# Binder design review: HpcH/HpaI aldolase/citrate lyase domain-containing protein

Target sequence: MNAIKDAIKSGKTVVGTAGSPSVDVSLLADAGFDFVLFDTQHSAWEIKQLQPPIQAMRGKQTAPVVRVAANEAHQICFALDAGARGVIIPMVNTRAEAEAAVRACRYYPDGNRSNAGVRGEWGEFKTYRDYMDAVNKELLIVPMIETNQALGNLDAIASVPGVDVLLIGPSDLSIELGVPLDYACDTYQRALDKIAAAAAKHGIAAGMYFIPLGMDPNFFVQKGFKFFTMPWGPWAQAGIRNALAEIKR

Starting binder sequence: GKTIKEELDILEKKVNEFEKLAEKGDLDGFGELYEVAKLISKIHTRIMERLDNNIDEKETKKFEERLRKLYPRVQEAAIRLYRKTGLEEFYPPD

Backbone model:
């Protein structure tokens, strides 16, 4: 029912890409990405714009994943009502904040998400209870780890029932560590090792919001990071260039 | 195989080539960026293995310092490549 969560639980590496208002996200979904990211924190997306493009992905294996702008229940609710199959919550620093995020994501008795009715985003169900139980089970919940405080609370955050991925915010984490954007340095890389170890200890996944420029995604896969995005633009442009080169003009 | 010093020498040559491709806005720069990224990750792994096992610590730290000086050049050139190819909306959302 949520292929991205099944893939993560099985230990498979999942690769998504960021969508934008200017692109038909169905093309990205049909290209084979595991998820399309809709960012409402640092992008042109307003959370109220998400329903039509997310609805266009309905029934596809590729999951719509939304990053909310803050750990606020109403933002999480809007993203989930739009049909997101996963939610990324920035700046989760403590157990209590991780617990609050999970409560906002899930229906009673596992949380207190407000009901907007069955909208077909998860398929059809005989009862509201069946729908709510399925959503509580299948939703992907992804707190971001991007501060010194979060690093000090890794076990506490990772132990919260419902947390599926510890997601590194590389830029903010590097800044908090005093090595801004220096992704190759020992200080930053050892922090990544701690995050991967905490995820493994608690039987959940590790990931990162993006792969830093000049770093190999397979290097991070080998460290245990199995959830991240790659930019689709350069891949598309190279494909078009190569196809055009085959035509005599 | 190659020593860490030899790999760093190779990396520096590739960074020089990458900087040239990025300055021209040449789409082949994305392939070179990938090759540079693979080599950076390989060298980093080898350096960390030595540091974790206290092997030739003084020399190994010089290799680490050399890698740390090359990495910002790769970052700056990659940003330039994205900008000059009209693809800056796709580089990581820092």
């Amino acid at each position: 029912m949520n292929a991205i969560k099944d893939a993560i639980k099985s230990g498979k590496t999942v690769v998504g890409t960021a969508g934008s208002p200017s692109v038909d996200v169905s093309l990205l979904a049909d290209a084979g990405f595991d998820f399309v990211l809709f960012d409402t924190q640092h992008s042109a997306w307003e959370i109220k714009q998400l329903q039509p493009p997310i609805q266009a992905m309905r029934g596809k294996q590729t999951a719509p994943v939304v990053r909310v702008a803050a750990n606020e229940a109403h933002q999480i609710c809007f993203a989930l009502d739009a049909g997101a199959r996963g939610v990324i919550i920035p700046m989760v620093n403590t157990r209590a904040e991780a617990e609050a995020a999970v409560r906002a994501c899930r229906y009673y008795p596992d949380g207190n998400r407000s009901n907007a009715g069955v909208r077909g985003e998860w398929g059809e169900f005989k009862t509201y209870r069946d729908y709510m139980d399925a959503v509580n089970k299948e939703l992907l919940i992804v707190p971001m780890i991007e501060t010194n405080q979060a690093l000090g609370n890794l076990d506490a955050i990772a132990s919260v029932p419902g947390v599926d991925v510890l997601l590194i915010g590389p830029s903010d984490l590097s800044i908090e560590l005093g090595v801004p954007l220096d992704y190759a340095c020992d200080t930053y890389q050892r922090a990544l090792d701690k995050i991967a170890a905490a995820a493994a200890k608690h039987g959940i996944a590790a990931g990162m919001y993006f792969i830093p420029l000049g770093m190999d995604p397979n290097f991070f896969v080998q460290k245990g990071f199995k959830f991240f995005t790659m930019p689709w633009g350069p891949w598309a442009q190279a494909g078009i260039r190569n196809a055009l080169a085959e035509i005599k003009r | 195989g190659k020593t860490i010093k030899e790999e760093l020498d190779i990396l520096e040559k590739k960074v020089n080539e990458f900087e040239k491709l990025a300055e021209k806005g040449d789409l082949d720069g994305f392939g070179e960026l990938y090759e540079v990224a693979k080599l950076i990750s390989k060298i980093h792994t080898r350096i960390m293995e030595r540091l974790d096992n206290n092997i030739d610590e003084k020399e190994t730290k010089k290799f680490e310092e050399r890698l740390r000086k090359l990495y910002p050049r790769v970052q700056e050139a990659a940003i330039r490549l994205y900008r000059k190819t009209g693809l800056e909306e796709f580089y990581p959302p820092d």

All structures and outcomes here are computed, and none has been checked by experiment.

## Trial 1: L33Y and F90D

Binder L33, in helix 2, grazed target G214, while F90, in the binder's terminal loop, lay against target W232, G233 and P234. Together, L33Y and F90D were predicted to be deleterious, and the starting design remained the running best.

Y33 hydrogen-bonded to the backbone of target G214. D90 met target P231 and hydrogen-bonded to the G233 backbone, but no longer covered W232 or P234. A carboxylate may be a poor substitute for a ring on that nonpolar surface, although either change could have been responsible.

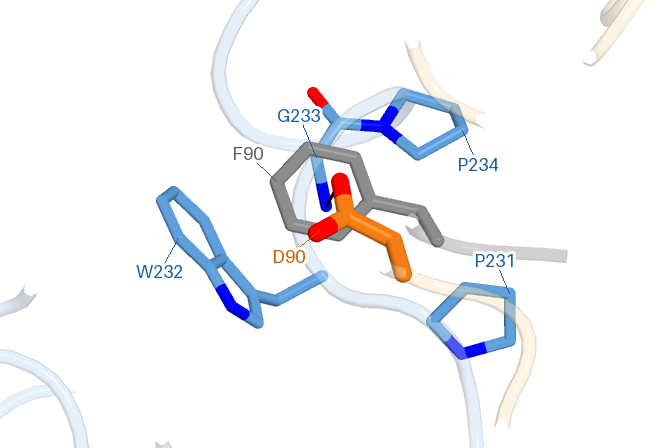
F90D beside target P231, W232, G233 and P234, with the old side chain in gray, the new one in orange and target residues in blue. Each close-up shows one of several predicted models, with close polar atoms joined by dashes; the text goes by what most predictions agree on, which may be fewer bonds.

## Trial 2: L33K

L33K put a positive charge where the binder's leucine had brushed target G214. The variant ranked worse and was dropped.

K33 found no lasting partner, and binder H44 lost its hydrogen bond to the backbone of target A184. The leucine may have helped to seat helix 2, but so faint an original contact explains little.

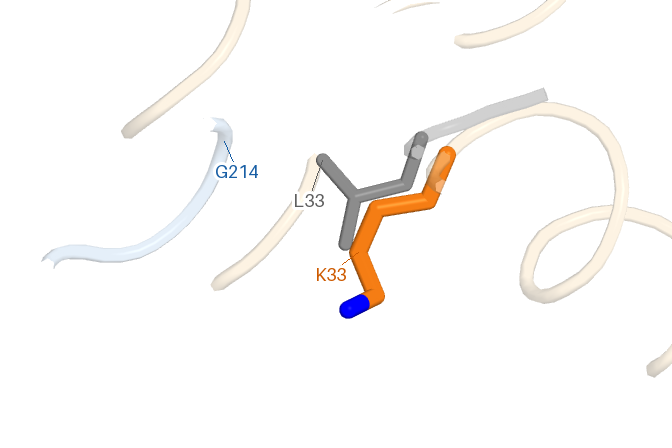
L33K near target G214.

## Trial 3: S41K

The small S41 of binder helix 2 sat against target F219. With S41K, computed binding went down sharply, and the change was discarded.

The complex could not be modelled reliably, so the lysine's contacts were unknown. A long, charged side chain probably did not fit where the helix ran close to the target's ring.

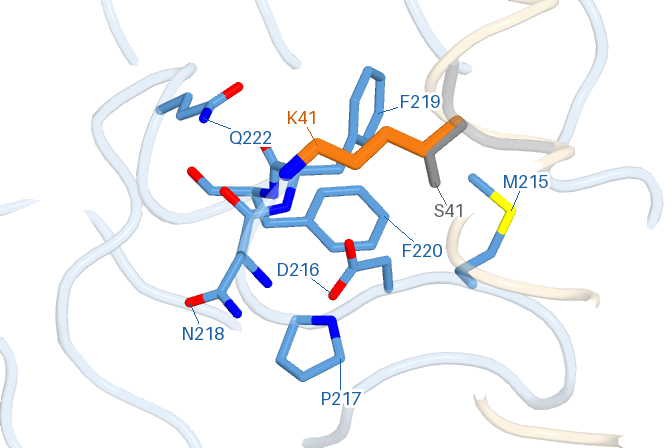
S41K laid onto the earlier design's pose, beside target residues M215 through F220 and Q222.

## Trial 4: A37K

One helical turn earlier, binder A37 rested its methyl group on target G214 and M215. A37K was predicted to be very harmful, leaving the running best as it was.

No trustworthy binding arrangement emerged. Glycine has no side chain and lets a partner come right up to the backbone, so there was plausibly too little room for lysine.

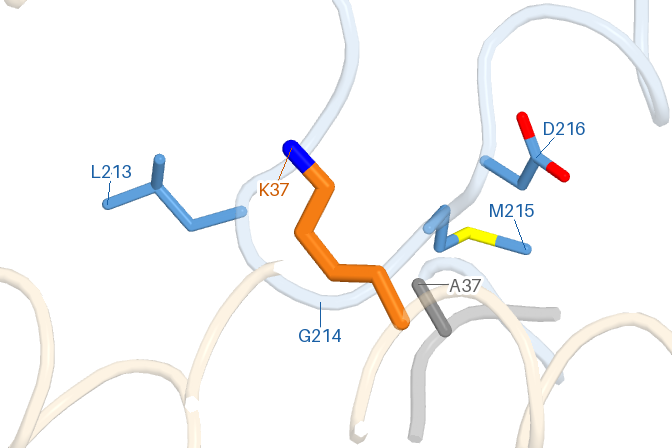
A37K with target L213, G214, M215 and D216.

## Trial 5: A37Q

A37Q placed an uncharged amide at the same binder site, where alanine had touched target G214 and M215. It ranked far worse and was rejected.

The binder's placement was again uncertain. Since glutamine is neutral, bulk seemed a likelier explanation than charge.

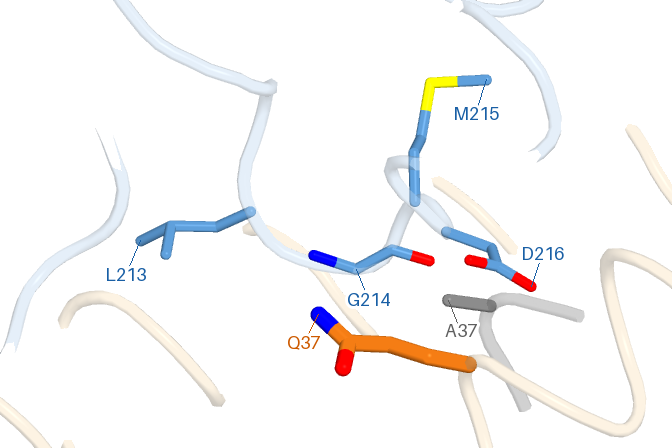
A37Q with target L213, G214, M215 and D216.

## Trial 6: R68K and Y71N

In binder helix 3, R68 formed a salt bridge with target D182 and touched C185. Binder Y71 spanned target Y183, A184, G214 and M215 and hydrogen-bonded to the L213 backbone. The combination of R68K and Y71N was expected to reduce affinity, so neither was kept.

K68 paired with target D186 instead, and N71 reached only A184. Binder S41 also lost its contact with target F219, and H44 lost target Q189 and its hydrogen bond to A184. Removing a ring that bridged two stretches of the target was a plausible cost, though it could not be separated from the shifted salt bridge.

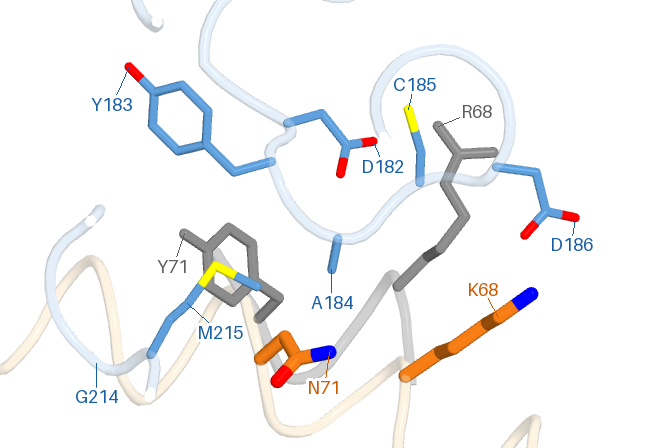
Y71N and R68K with target D182 through D186, G214 and M215.

## Trial 7: A37N

A37N introduced a shorter amide in place of the binder alanine lying on target G214 and M215. The change was predicted to be strongly deleterious and was set aside.

The model gave no dependable pose. Even asparagine appeared too large for this spot.

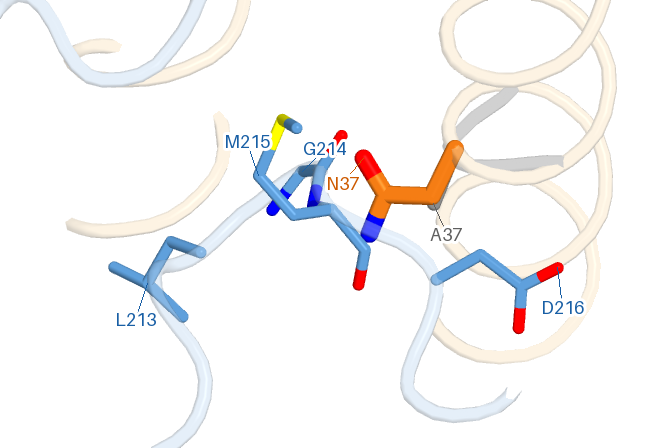
A37N laid onto the earlier design's pose, with target L213, G214, M215 and D216.

## Trial 8: Y71M

Y71M alone replaced the binder tyrosine that covered target Y183, A184, G214 and M215 and hydrogen-bonded to the L213 backbone. Computed binding went down, and the tyrosine stayed.

M71 made only glancing contact with target A184, L213, G214 and M215. Hydrophobicity alone seemed insufficient: the site probably favored the broad ring, its hydroxyl or both, which methionine and asparagine each lack.

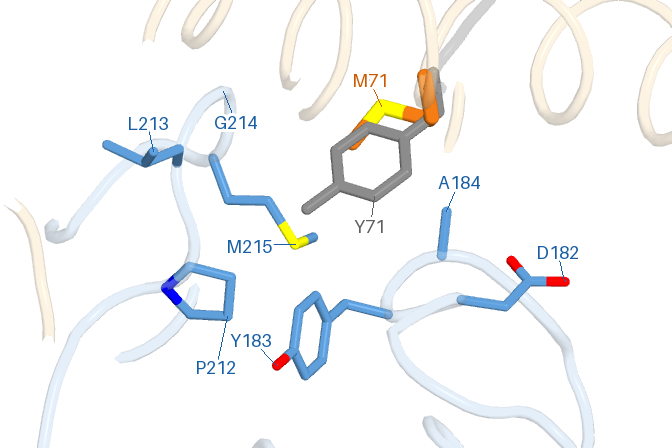
Y71M between target D182 through A184 and P212 through M215.

## Trial 9: P72M

Binder P72, in helix 3, had no consistent contact with the target. P72M was expected to enhance affinity, and it became the running best.

M72 settled against target L181 and D182. Binder Q75 also gained contact with target Y183, and binder Y91 and P92 with target F210 and Y209, respectively. Methionine probably helped by reaching unused nonpolar surface. Replacing proline also restores a backbone NH, which may have steadied the helix.

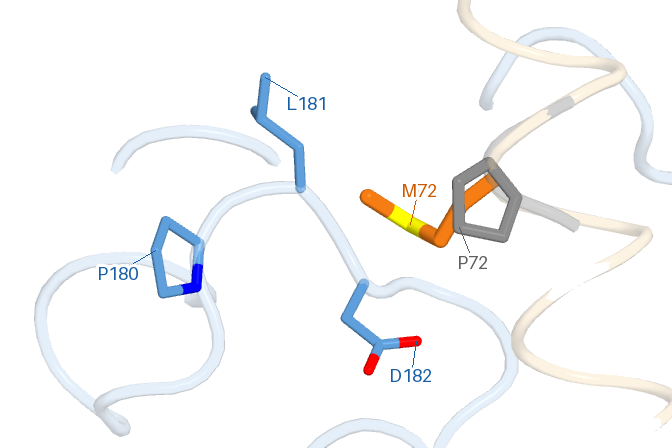
P72M with target P180, L181 and D182.

## Trial 10: A37R and F90Y

In the running best, binder A37 touched target G214 and M215, and binder F90 touched target W232 and G233. With A37R and F90Y, the design ranked far worse, and both changes were dropped.

R37 extended over target G214, M215, D216 and P217, while Y90 kept the old ring's partners and added P231. Binder P93 lost target H42. The added contacts did not explain the decline. Earlier results at position 37 made arginine's size the main suspect, but F90Y was not tried alone.

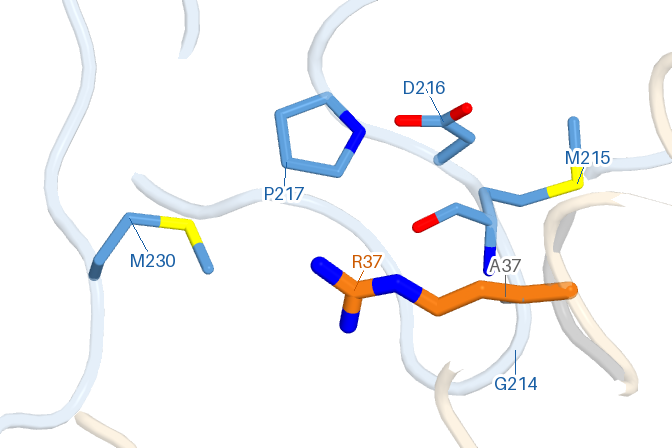
A37R with target G214, M215, D216, P217 and M230.

## Trial 11: L51I and E64H

Binder L51, in helix 2, made no regular target contact, and binder E64, in helix 3, held its negative charge near target D186. L51I and E64H together were predicted to be beneficial. Both joined P72M in the running best.

I51 also stayed off the target. H64 lay against target D186 and hydrogen-bonded to the A184 backbone. Trading repulsion between carboxylates for a hydrogen bond was the likeliest reason for the gain, though an effect of I51 within the binder could not be excluded.

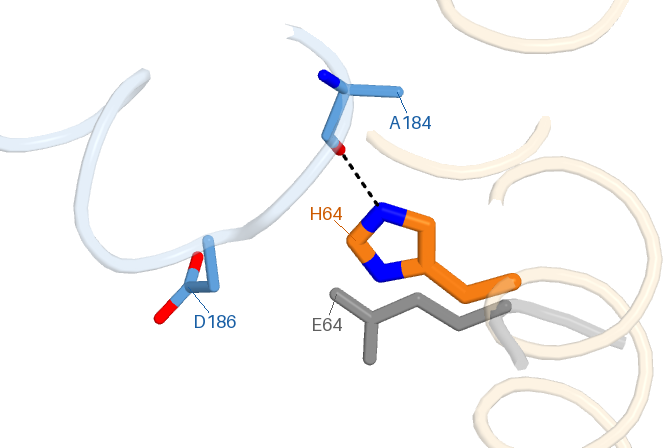
E64H with target A184 and D186.

## Trial 12: F30H

The ring of F30, in binder helix 2, leaned on target P234. F30H was predicted to be neutral and was not adopted.

H30 gave up that contact for a hydrogen bond to target Q237, while binder P93 lost its backbone hydrogen bond to target R67. Gains and losses may have roughly cancelled.

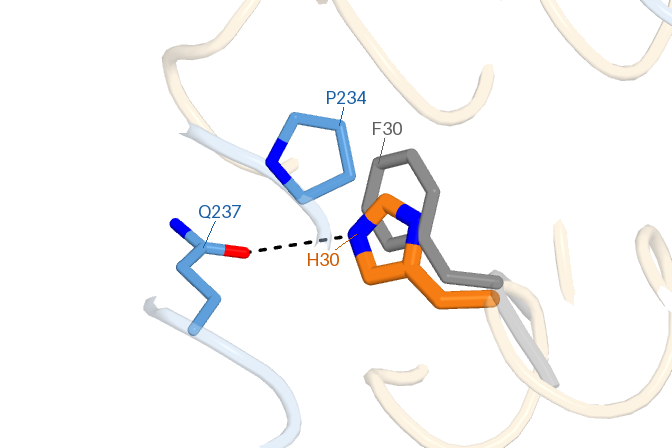
F30H with target P234 and Q237.

## Trial 13: Y91F

Y91, in the binder's terminal loop, lay on target F210 and L213 and hydrogen-bonded to the L213 backbone. Y91F left computed binding about the same, so the running best stood.

F91 kept both nonpolar contacts without the hydrogen bond, suggesting that the hydroxyl contributed little here.

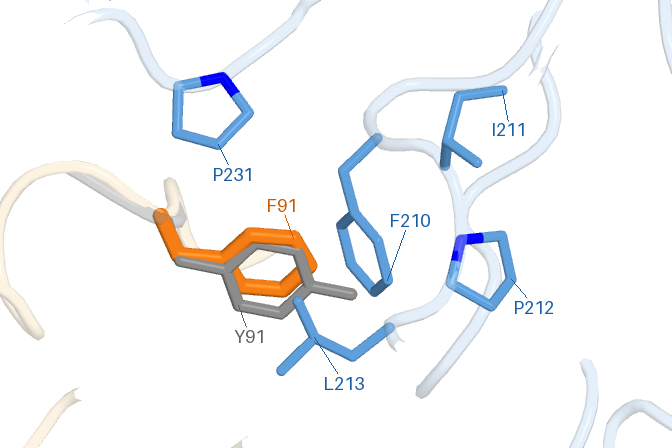
Y91F with target F210 through L213 and P231.

## Trial 14: F30M and A37N

F30M and A37N altered two residues of binder helix 2: the ring on target P234 and the methyl on target G214 and M215. The pair was expected to reduce affinity greatly and was not carried forward.

M30 had no stable target partner. N37 hydrogen-bonded to the backbones of target G214 and M215 and touched D216, but binder S41 lost its hydrogen bond to the D216 backbone, as did binder P93 to target R67. Crowding at 37 was the probable cause, since A37N had already fared badly alone. F30M may have added to the loss.

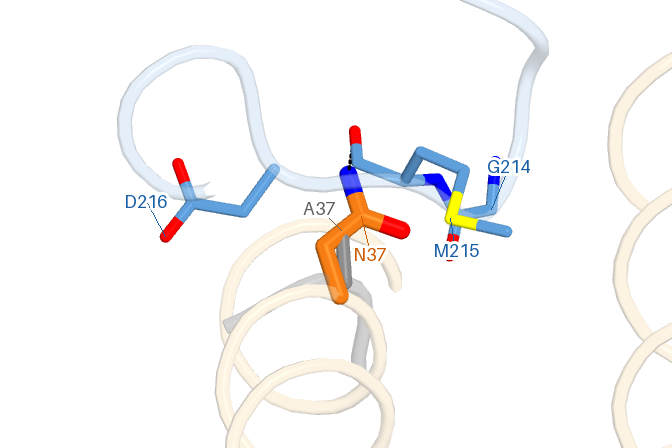
A37N with target G214, M215 and D216.

## Trial 15: H44L

At this stage H44, in binder helix 2, touched target Q189 and F219 without hydrogen-bonding to the target. H44L ranked better and was carried into the running best.

L44 kept both partners and added target A184. Nearby, binder H64 gained target C185 and binder R68 gained target A184. Leucine likely suited the surface between an alanine and a phenylalanine better than a polar ring with no hydrogen-bond partner on the target.

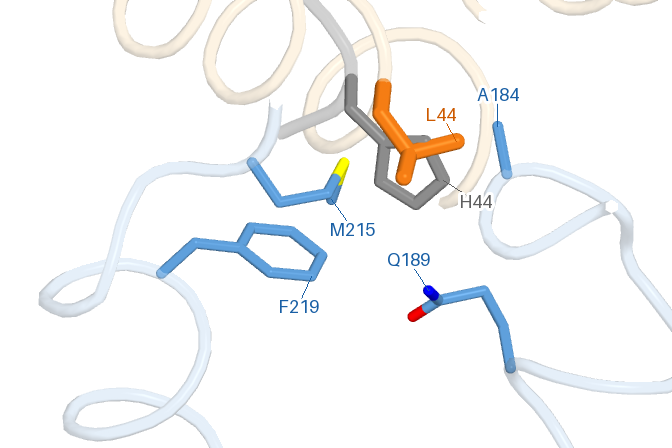
H44L with target A184, Q189, M215 and F219.

## Trial 16: A37S

A37S added a hydroxyl to the binder alanine facing target G214 and M215. It was predicted to be harmless but brought no advantage, and alanine was retained.

S37 touched the same target residues. Its tolerance supported a limit on size rather than polarity, as every larger side chain tried here had come with a steep predicted loss.

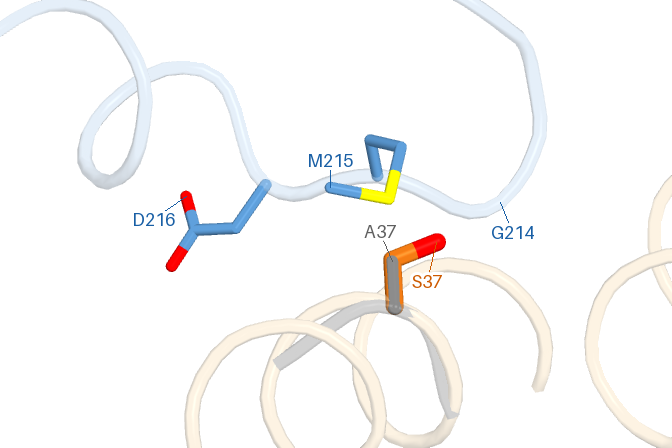
A37S with target G214, M215 and D216.

## Trial 17: F90M and P93K

In the binder's terminal loop, F90 covered target W232, G233 and P234, while P93 touched target H42 and made a backbone hydrogen bond to target R67. F90M with P93K ranked about level with the running best and did not replace it.

M90 lay on target P231, W232 and G233, and K93 only skimmed Y209 and F210. Binder P92 picked up target L213 and P231. The loop seemed able to rearrange, although opposing effects of the two changes were also possible.

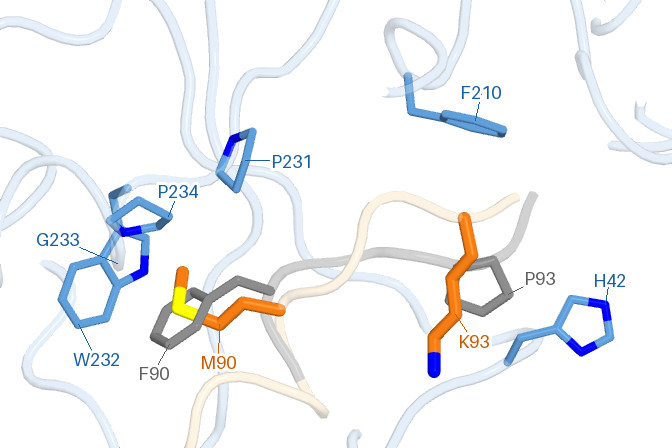
F90M and P93K with target H42, F210 and P231 through P234.

## The best design and what the target favors

The best design came from trial 15 and carried H44L, L51I, E64H and P72M. It ranked far better than the start, with a confidently predicted interface.

Final binder sequence: GKTIKEELDILEKKVNEFEKLAEKGDLDGFGELYEVAKLISKILTRIMERIDNNIDEKETKKFHERLRKLYMRVQEAAIRLYRKTGLEEFYPPD

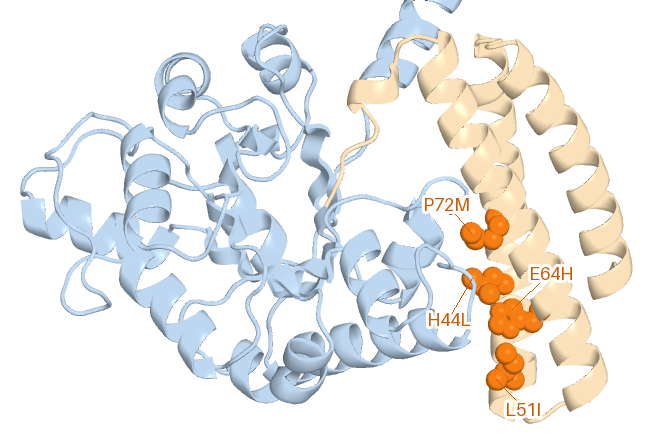
The final complex, with the target in pale blue, the binder in pale orange and side chains that differ from the start as orange spheres.

Along binder helix 2, the predictions favored alanine or serine at 37, against target G214 and M215, and leucine at 44, between target A184, Q189 and F219. They preferred serine to lysine at 41 and leucine to lysine at 33.

On binder helix 3, they favored tyrosine at 71, bridging target Y183 and A184 to L213 through M215, and methionine at 72, on target L181. Histidine in place of glutamate at 64, beside target D186, was favored in company with L51I. Salt bridges from binder D28, D52 and R68 to target R241, R190 and D182, respectively, were present in both the starting and final models, but none was tested alone.

The binder's terminal loop appeared more forgiving. Either phenylalanine or tyrosine served at 91, by target L213. Phenylalanine or methionine looked suitable at 90, over target W232 and G233, though that position was only changed alongside others.

Above all, the predictions argued against anything larger than serine at binder position 37, lysine at 41 and loss of the tyrosine at 71. New hydrogen bonds did not rescue a design in which position 37 appeared crowded.